Student: How does a nanobody grip a site where greasy side chains lie among histidines, hydroxyls and backbone groups that need polar partners? The target is a VOC family protein from Bacteroidota.

Target: MAQINAYLTFAGKCREAMTFYRECLGGELEFIVIEDSPMAGHFPAELQKSILHSSLAKGNLILLATDMTGPDGMVKGNNVSLSVTCDSEAEMNDYFSALSAGGKVTYPLEDFFAGRMGSLVDKFGMYWSVYYDKKSGQ

Starting nanobody: EVQLVESGGGLVQTGGSLRLSCTASGSNPDLTDEGWYRQVPGTQYELVAGILRLGLLLYEDSVKGRFTISRDNAKNTLYLQMNSLKPEDTGMYYCAGVDPIRVKYSWGQGTQVTVSS

Modelled complex:
Amino acid sequence: MAQINAYLTFAGKCREAMTFYRECLGGELEFIVIEDSPMAGHFPAELQKSILHSSLAKGNLILLATDMTGPDGMVKGNNVSLSVTCDSEAEMNDYFSALSAGGKVTYPLEDFFAGRMGSLVDKFGMYWSVYYDKKSGQ
Amino acid sequence: EVQLVESGGGLVQTGGSLRLSCTASGSNPDLTDEGWYRQVPGTQYELVAGILRLGLLLYEDSVKGRFTISRDNAKNTLYLQMNSLKPEDTGMYYCAGVDPIRVKYSWGQGTQVTVSS
């Protein structure tokens, strides 16, 4: 079955950001660092600690990230947000609080007919929606 | 597991051309940050050409202008077009890329390129 996974670009902040997401969400965090890769010789000294590839995984929650940019560099936009659907109201509250630390709440956690949701921009500039569906969670 | 199979190596005269192919197959065969590597006898592998996830191309200085890396996503195949070949291009060529699920490199078995005078 096909899946969609977020693959984030941080242009130097990948280790810091993914460590933060591990603290917020839990899971298993792994890195491939440029200096430990077979392509290390093509990178200058200041980029040797950069992250070629990283993964944070917790069940179906998968977040991928890199410091590597394309030929056009990196341009941040506001047209994509990451949506996390939580298994409980407690998990939703914990994720929302942790992800918003040092960032900006754009829509506070509020009840609606089918559950609760809120939105934020985290301290690395990533847009998030955090959602709990009362019908799936009870 | 991802399985990589290289092809297209062989014997060619100086000034000739070869096109190497690398096809990925198996469970979750989509690799990223792919490249062609060659082994200089008695030394470690070195990157010949790479294509990173967002399309940044990397080339070893000695092959710039002569070699071109490309990818056919529909065929899940990585190519290395090698033109104006020189005897110093002789070696075993390997394709490799990052397996995002296992967070490590996957490597092919290699294909021999021999450039005669």

Tutor: It has to cover the nonpolar patches without stranding polar groups. Every structure and binding outcome here comes from evaluating computer-modelled interfaces, not from measurement. Numbering runs sequentially along each chain, without an antibody scheme, and all changes are in the binder.

Student: In CDR2, L54 rests on target T69 and G70, while G55 and L56 graze target P71. What is expected of L54W+G55M+L56V?

Tutor: Binding is predicted to diminish. W54 hydrogen-bonds to target M68's backbone and V56 meets target G70, but M55 finds no steady partner. Losing glycine's flexibility alongside so much added bulk may strain the loop.

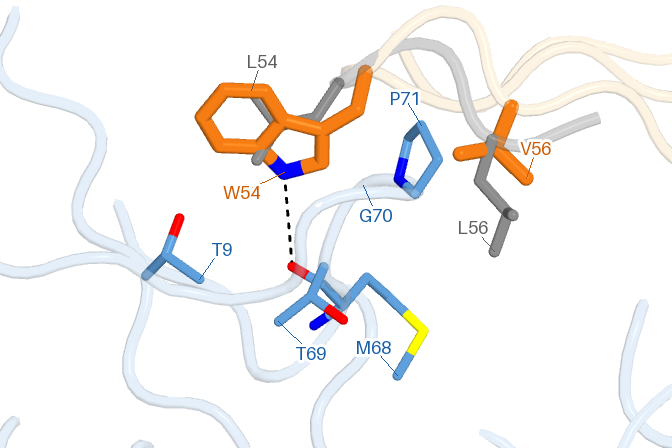
L54W and L56V near target M68 to P71, with old side chains gray, new ones orange and target residues blue. Dashes in these pictures mark polar contacts in a single prediction; the text counts only contacts that most of the models share.

Student: Binder L52 touches target M39, L54 lies on target T69 and G70, and CDR3's K104 brushes target I32. Does L52E+L54I+K104D favour binding?

Tutor: It is predicted to disfavour binding strongly. All three new residues make only glancing contact, and binder L58 loses target F43. A carboxylate facing methionine and phenylalanine is a plausible culprit.

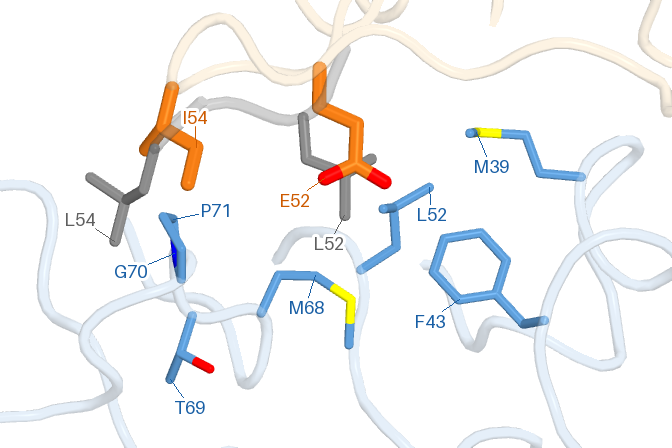
L54I and L52E with target M39, F43 and G70.

Student: L58 sits against target F43, and P100's backbone hydrogen-bonds to target H53. With L58F+P100L, which way would predicted binding move?

Tutor: Downward, most likely. F58 adds target M39, and L100 keeps the bond while leaning on target H53. The contacts don't explain the loss; perhaps proline helps shape CDR3.

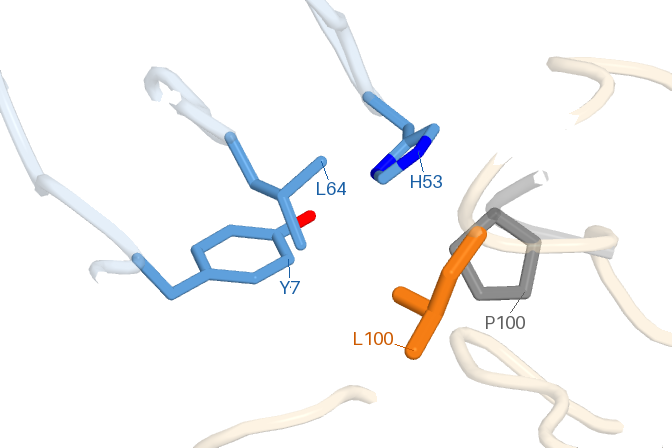
P100L beside target Y7, H53 and L64.

Student: CDR1's D33 touches target L52, R53 lies on target Y7 and hydrogen-bonds to target T9, and Y105 covers target P38 and L52. How does D33N+R53N+Y105L compare with the parent sequence?

Tutor: It is predicted to bind more weakly. N33 keeps its contact, N53 retains only target Y7, and L105 only target P38. Leucine may be too small to replace the ring.

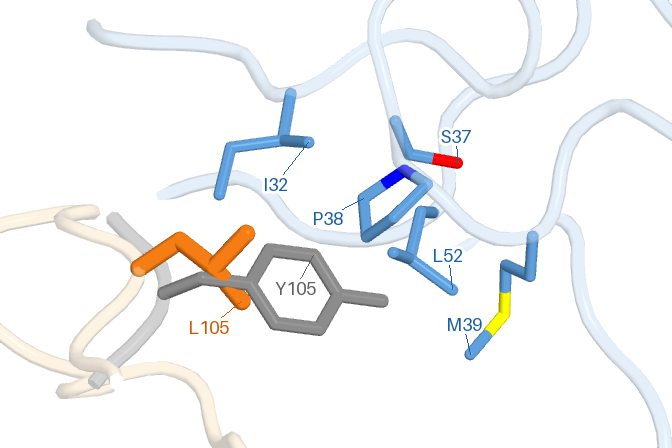
Y105L near target P38 and L52.

Student: L54 contacts target T69 and G70, L58 target F43, and P100 target H53. What should I expect from L54N+L58R+P100K?

Tutor: The prediction is reduced binding. N54 bonds to target T69's backbone and K100 keeps its backbone bond, but R58 only skims target H42 and F43. That lost packing, or the lost proline, may be responsible.

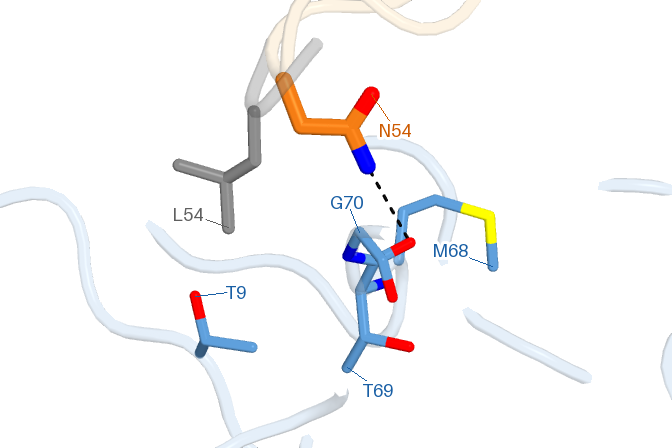
L54N beside target T69 and G70.

Student: V103 touches target E30, I32 and H53, and Y105 covers target P38 and L52. Does V103D+Y105N help or hinder?

Tutor: It hinders greatly in the prediction, and no reliable bound arrangement emerges. Removing nonpolar surface and bringing an acid near target E30 could both hurt, but there are no contacts to check.

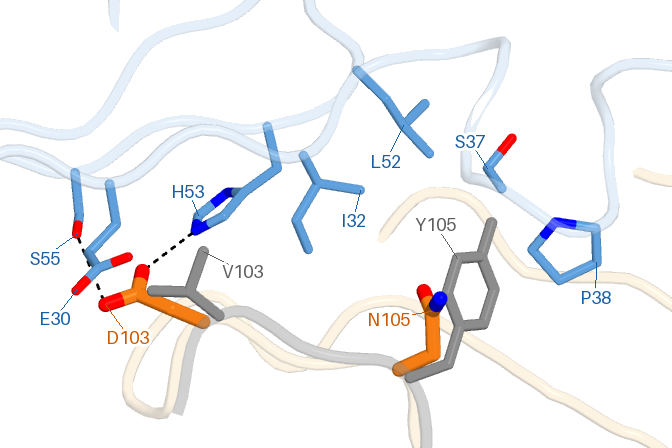
V103D and Y105N with target E30, I32, P38 and L52.

Student: R53 engages target Y7 and T9, while R102 grazes target E30. Where would R53K+R102S take predicted binding?

Tutor: Probably nowhere. K53 keeps target Y7 without the T9 bond, and S102 has no steady contact. Binder I101 gains a backbone bond to target S55, while Y105 slips off target L52. Either the lost contacts matter little or the gains offset them.

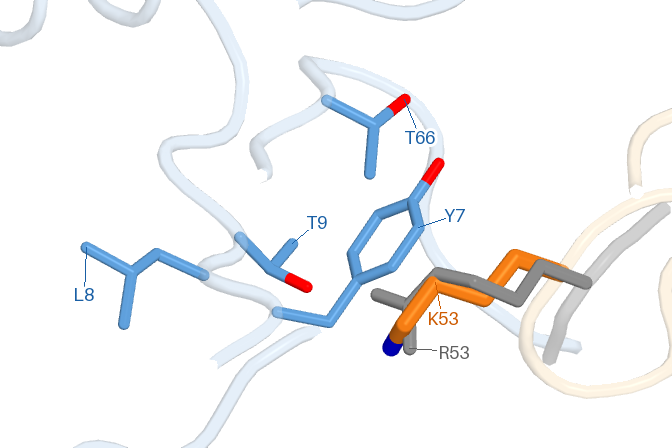
R53K beside target Y7 and T9.

Student: D33 meets target L52, R53 target Y7 and T9, and Y105 target P38 and L52. How does D33A+R53L+Y105L bind?

Tutor: Less tightly than the parent sequence, by prediction. A33 holds its contact, L53 keeps only target Y7, and L105 only target P38. Both mutants containing Y105L fall back, which casts suspicion on it, though both also replace D33 and R53.

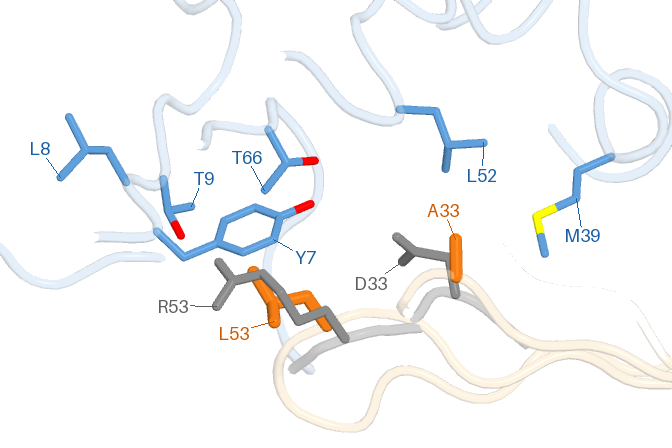
R53L and D33A near target Y7, T9 and L52.

Student: L56 skims target T69 and P71, V103 touches target E30, I32 and H53, and Y105 covers target P38 and L52. What is expected of L56R+V103A+Y105W?

Tutor: Binding is predicted to improve, so this becomes the parent sequence. W105 spans target I32, P38, M39 and L52, A103 keeps only target E30, and R56 brushes target F43. Binder I101 bonds through its backbone to target S55 and touches target I62. The larger ring plausibly suits this nonpolar patch, perhaps using room alanine frees.

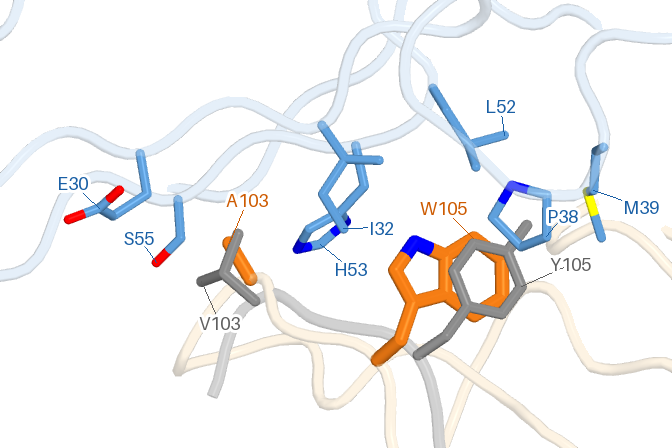
Y105W and V103A among target E30, I32, P38, M39 and L52.

Student: Binder L52 touches target M39, I101 holds target S55 and I62, and R102 grazes target E30. Does L52F+I101L+R102G favour binding?

Tutor: It is computed to disfavour binding sharply. F52 and L101 keep the same partners, and G102 loses only a faint contact, so contacts don't explain it. Glycine might loosen CDR3.

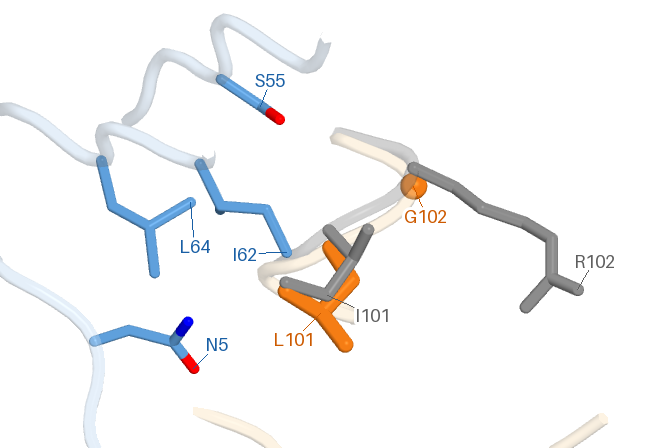
I101L and R102G near target S55 and I62.

Student: R53 engages target Y7 and T9, L54 target T69 and G70, and L58 target F43. Which direction does predicted binding take with R53Y+L54G+L58Y?

Tutor: Most likely down. Y53 lies on target Y7 and T66 without the T9 bond, G54 hardly reaches target G70, and Y58 trades target F43 for H42. Glycine may leave a gap against the target's loop.

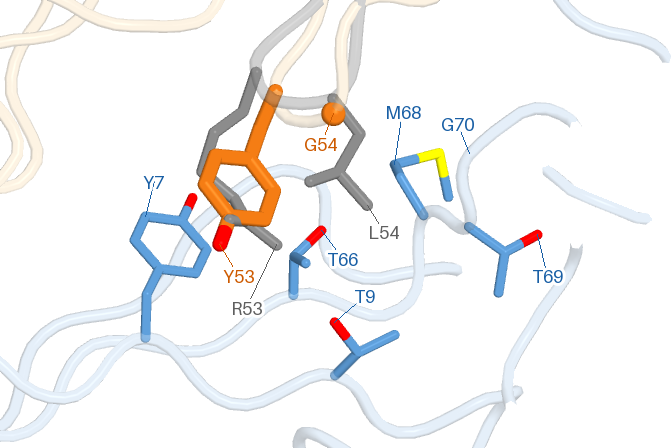
R53Y and L54G with target Y7, T66 and G70.

Student: D33 touches target L52, and L58 rests on target F43. How does D33N+L58E compare?

Tutor: It is predicted to bind more tightly and becomes the parent sequence. N33 keeps its contact, while E58 hydrogen-bonds to target H42 and lies against both H42 and F43. R56 now bonds to target T69's backbone, although binder L52 and W105 lose target M39. Glutamate may offer histidine a partner while its carbon stem covers phenylalanine; N33 could also contribute.

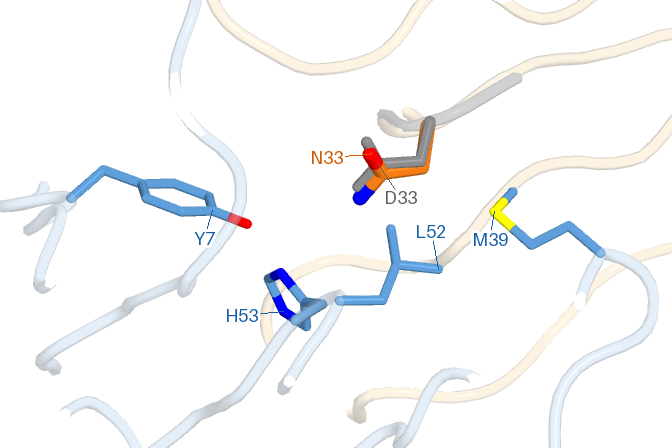
D33N beside target L52 and H53.

Student: L54 now touches target G70, G55 skims target P71, and R102 skims target E30. What is the outlook for L54N+G55Q+R102T?

Tutor: Predicted binding improves, and all three changes carry forward. N54 hydrogen-bonds to target T9 and M68's backbone, while Q55 and T102 stay peripheral. Binder L52 regains target M39. The small amide seems to suit these polar groups, but L54N also appeared in a losing mutant, so its company matters.

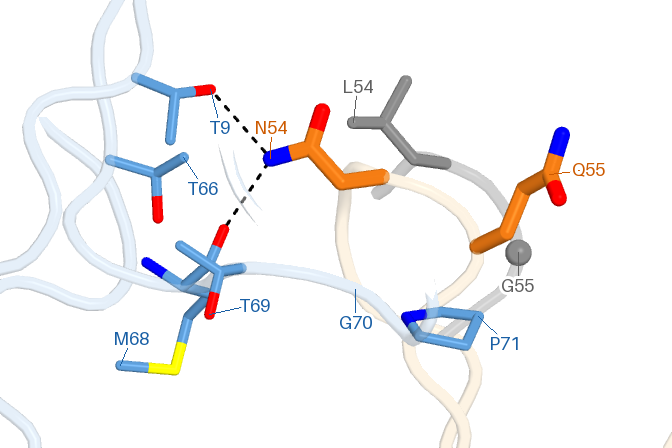
L54N and G55Q near target T9, M68 and P71.

Student: Binder L52 nestles among target M39, L52 and M68, and D99 grazes target H53. Does L52F+D99E help or hinder?

Tutor: Neither, in the prediction, so the parent sequence stays. F52 adds target F43, and E99 remains marginal. Leucine may already cover enough. The earlier steep drop involving L52F may therefore reflect its companion changes or a different parent sequence.

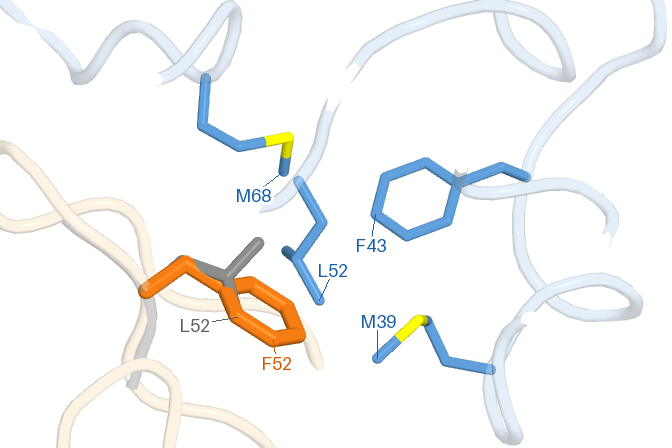
L52F among target M39, F43, L52 and M68.

Student: R56 lies along target M68 and bonds to T69's backbone, E58 holds target H42 and F43, and I101 holds target S55 and I62. Where does R56M+E58Y+I101S move predicted binding?

Tutor: Far downward, most likely. M56 touches only target G70, Y58 only target F43, and S101 keeps its backbone bond but loses target I62. N54 also loses both hydrogen bonds, suggesting that CDR2's polar contacts depend on one another.

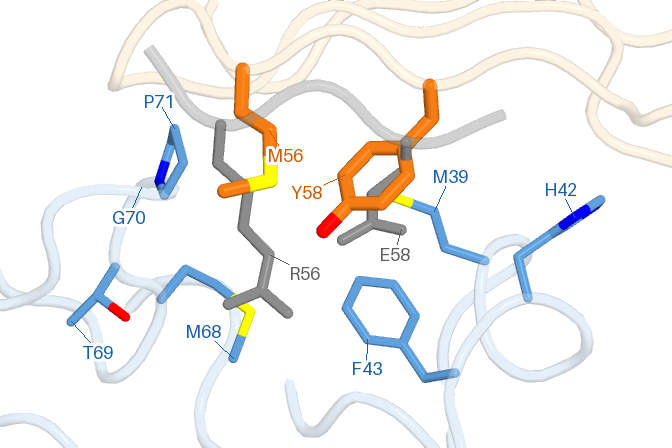
R56M and E58Y with target H42, F43, T69 and G70.

Student: Which design comes out best overall?

Tutor: The one carrying D33N+L54N+G55Q+L56R+L58E+R102T+V103A+Y105W, with a confidently modelled interface and far better predicted binding than the start.

Final nanobody: EVQLVESGGGLVQTGGSLRLSCTASGSNPDLTNEGWYRQVPGTQYELVAGILRNQRLEYEDSVKGRFTISRDNAKNTLYLQMNSLKPEDTGMYYCAGVDPITAKWSWGQGTQVTVSS

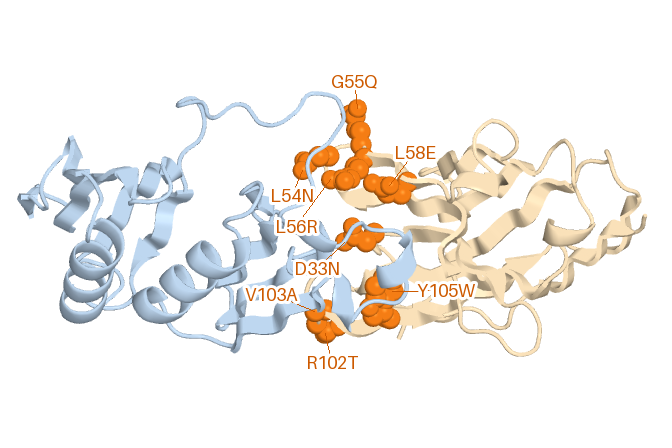
The final complex, target pale blue and binder pale orange, with side chains that differ from the start as orange spheres.

Student: So what does this target want from a binder?

Tutor: The predictions favour nonpolar cover with well-placed hydrogen bonds, though changes always came in groups, so individual credit is inferred. They favour a large aromatic at binder 105 over target I32, P38 and L52, with framework Y37 and W107 also on target P38. Binder 52 suits a hydrophobe such as leucine near target M39, and 53 a side chain lying on target Y7.

On the polar side, they favour N54 for target T9 and M68's backbone, R56 for target T69's backbone, and E58 for target H42. In CDR3, P100 and I101 supply backbone bonds to target H53 and S55, with isoleucine also covering target I62.

They argue against acids at binder 52 or 103, smaller side chains at 105, replacing P100, and stripping CDR2 of its polar partners. Extra bulk that merely adds contacts is no assurance of better predicted binding.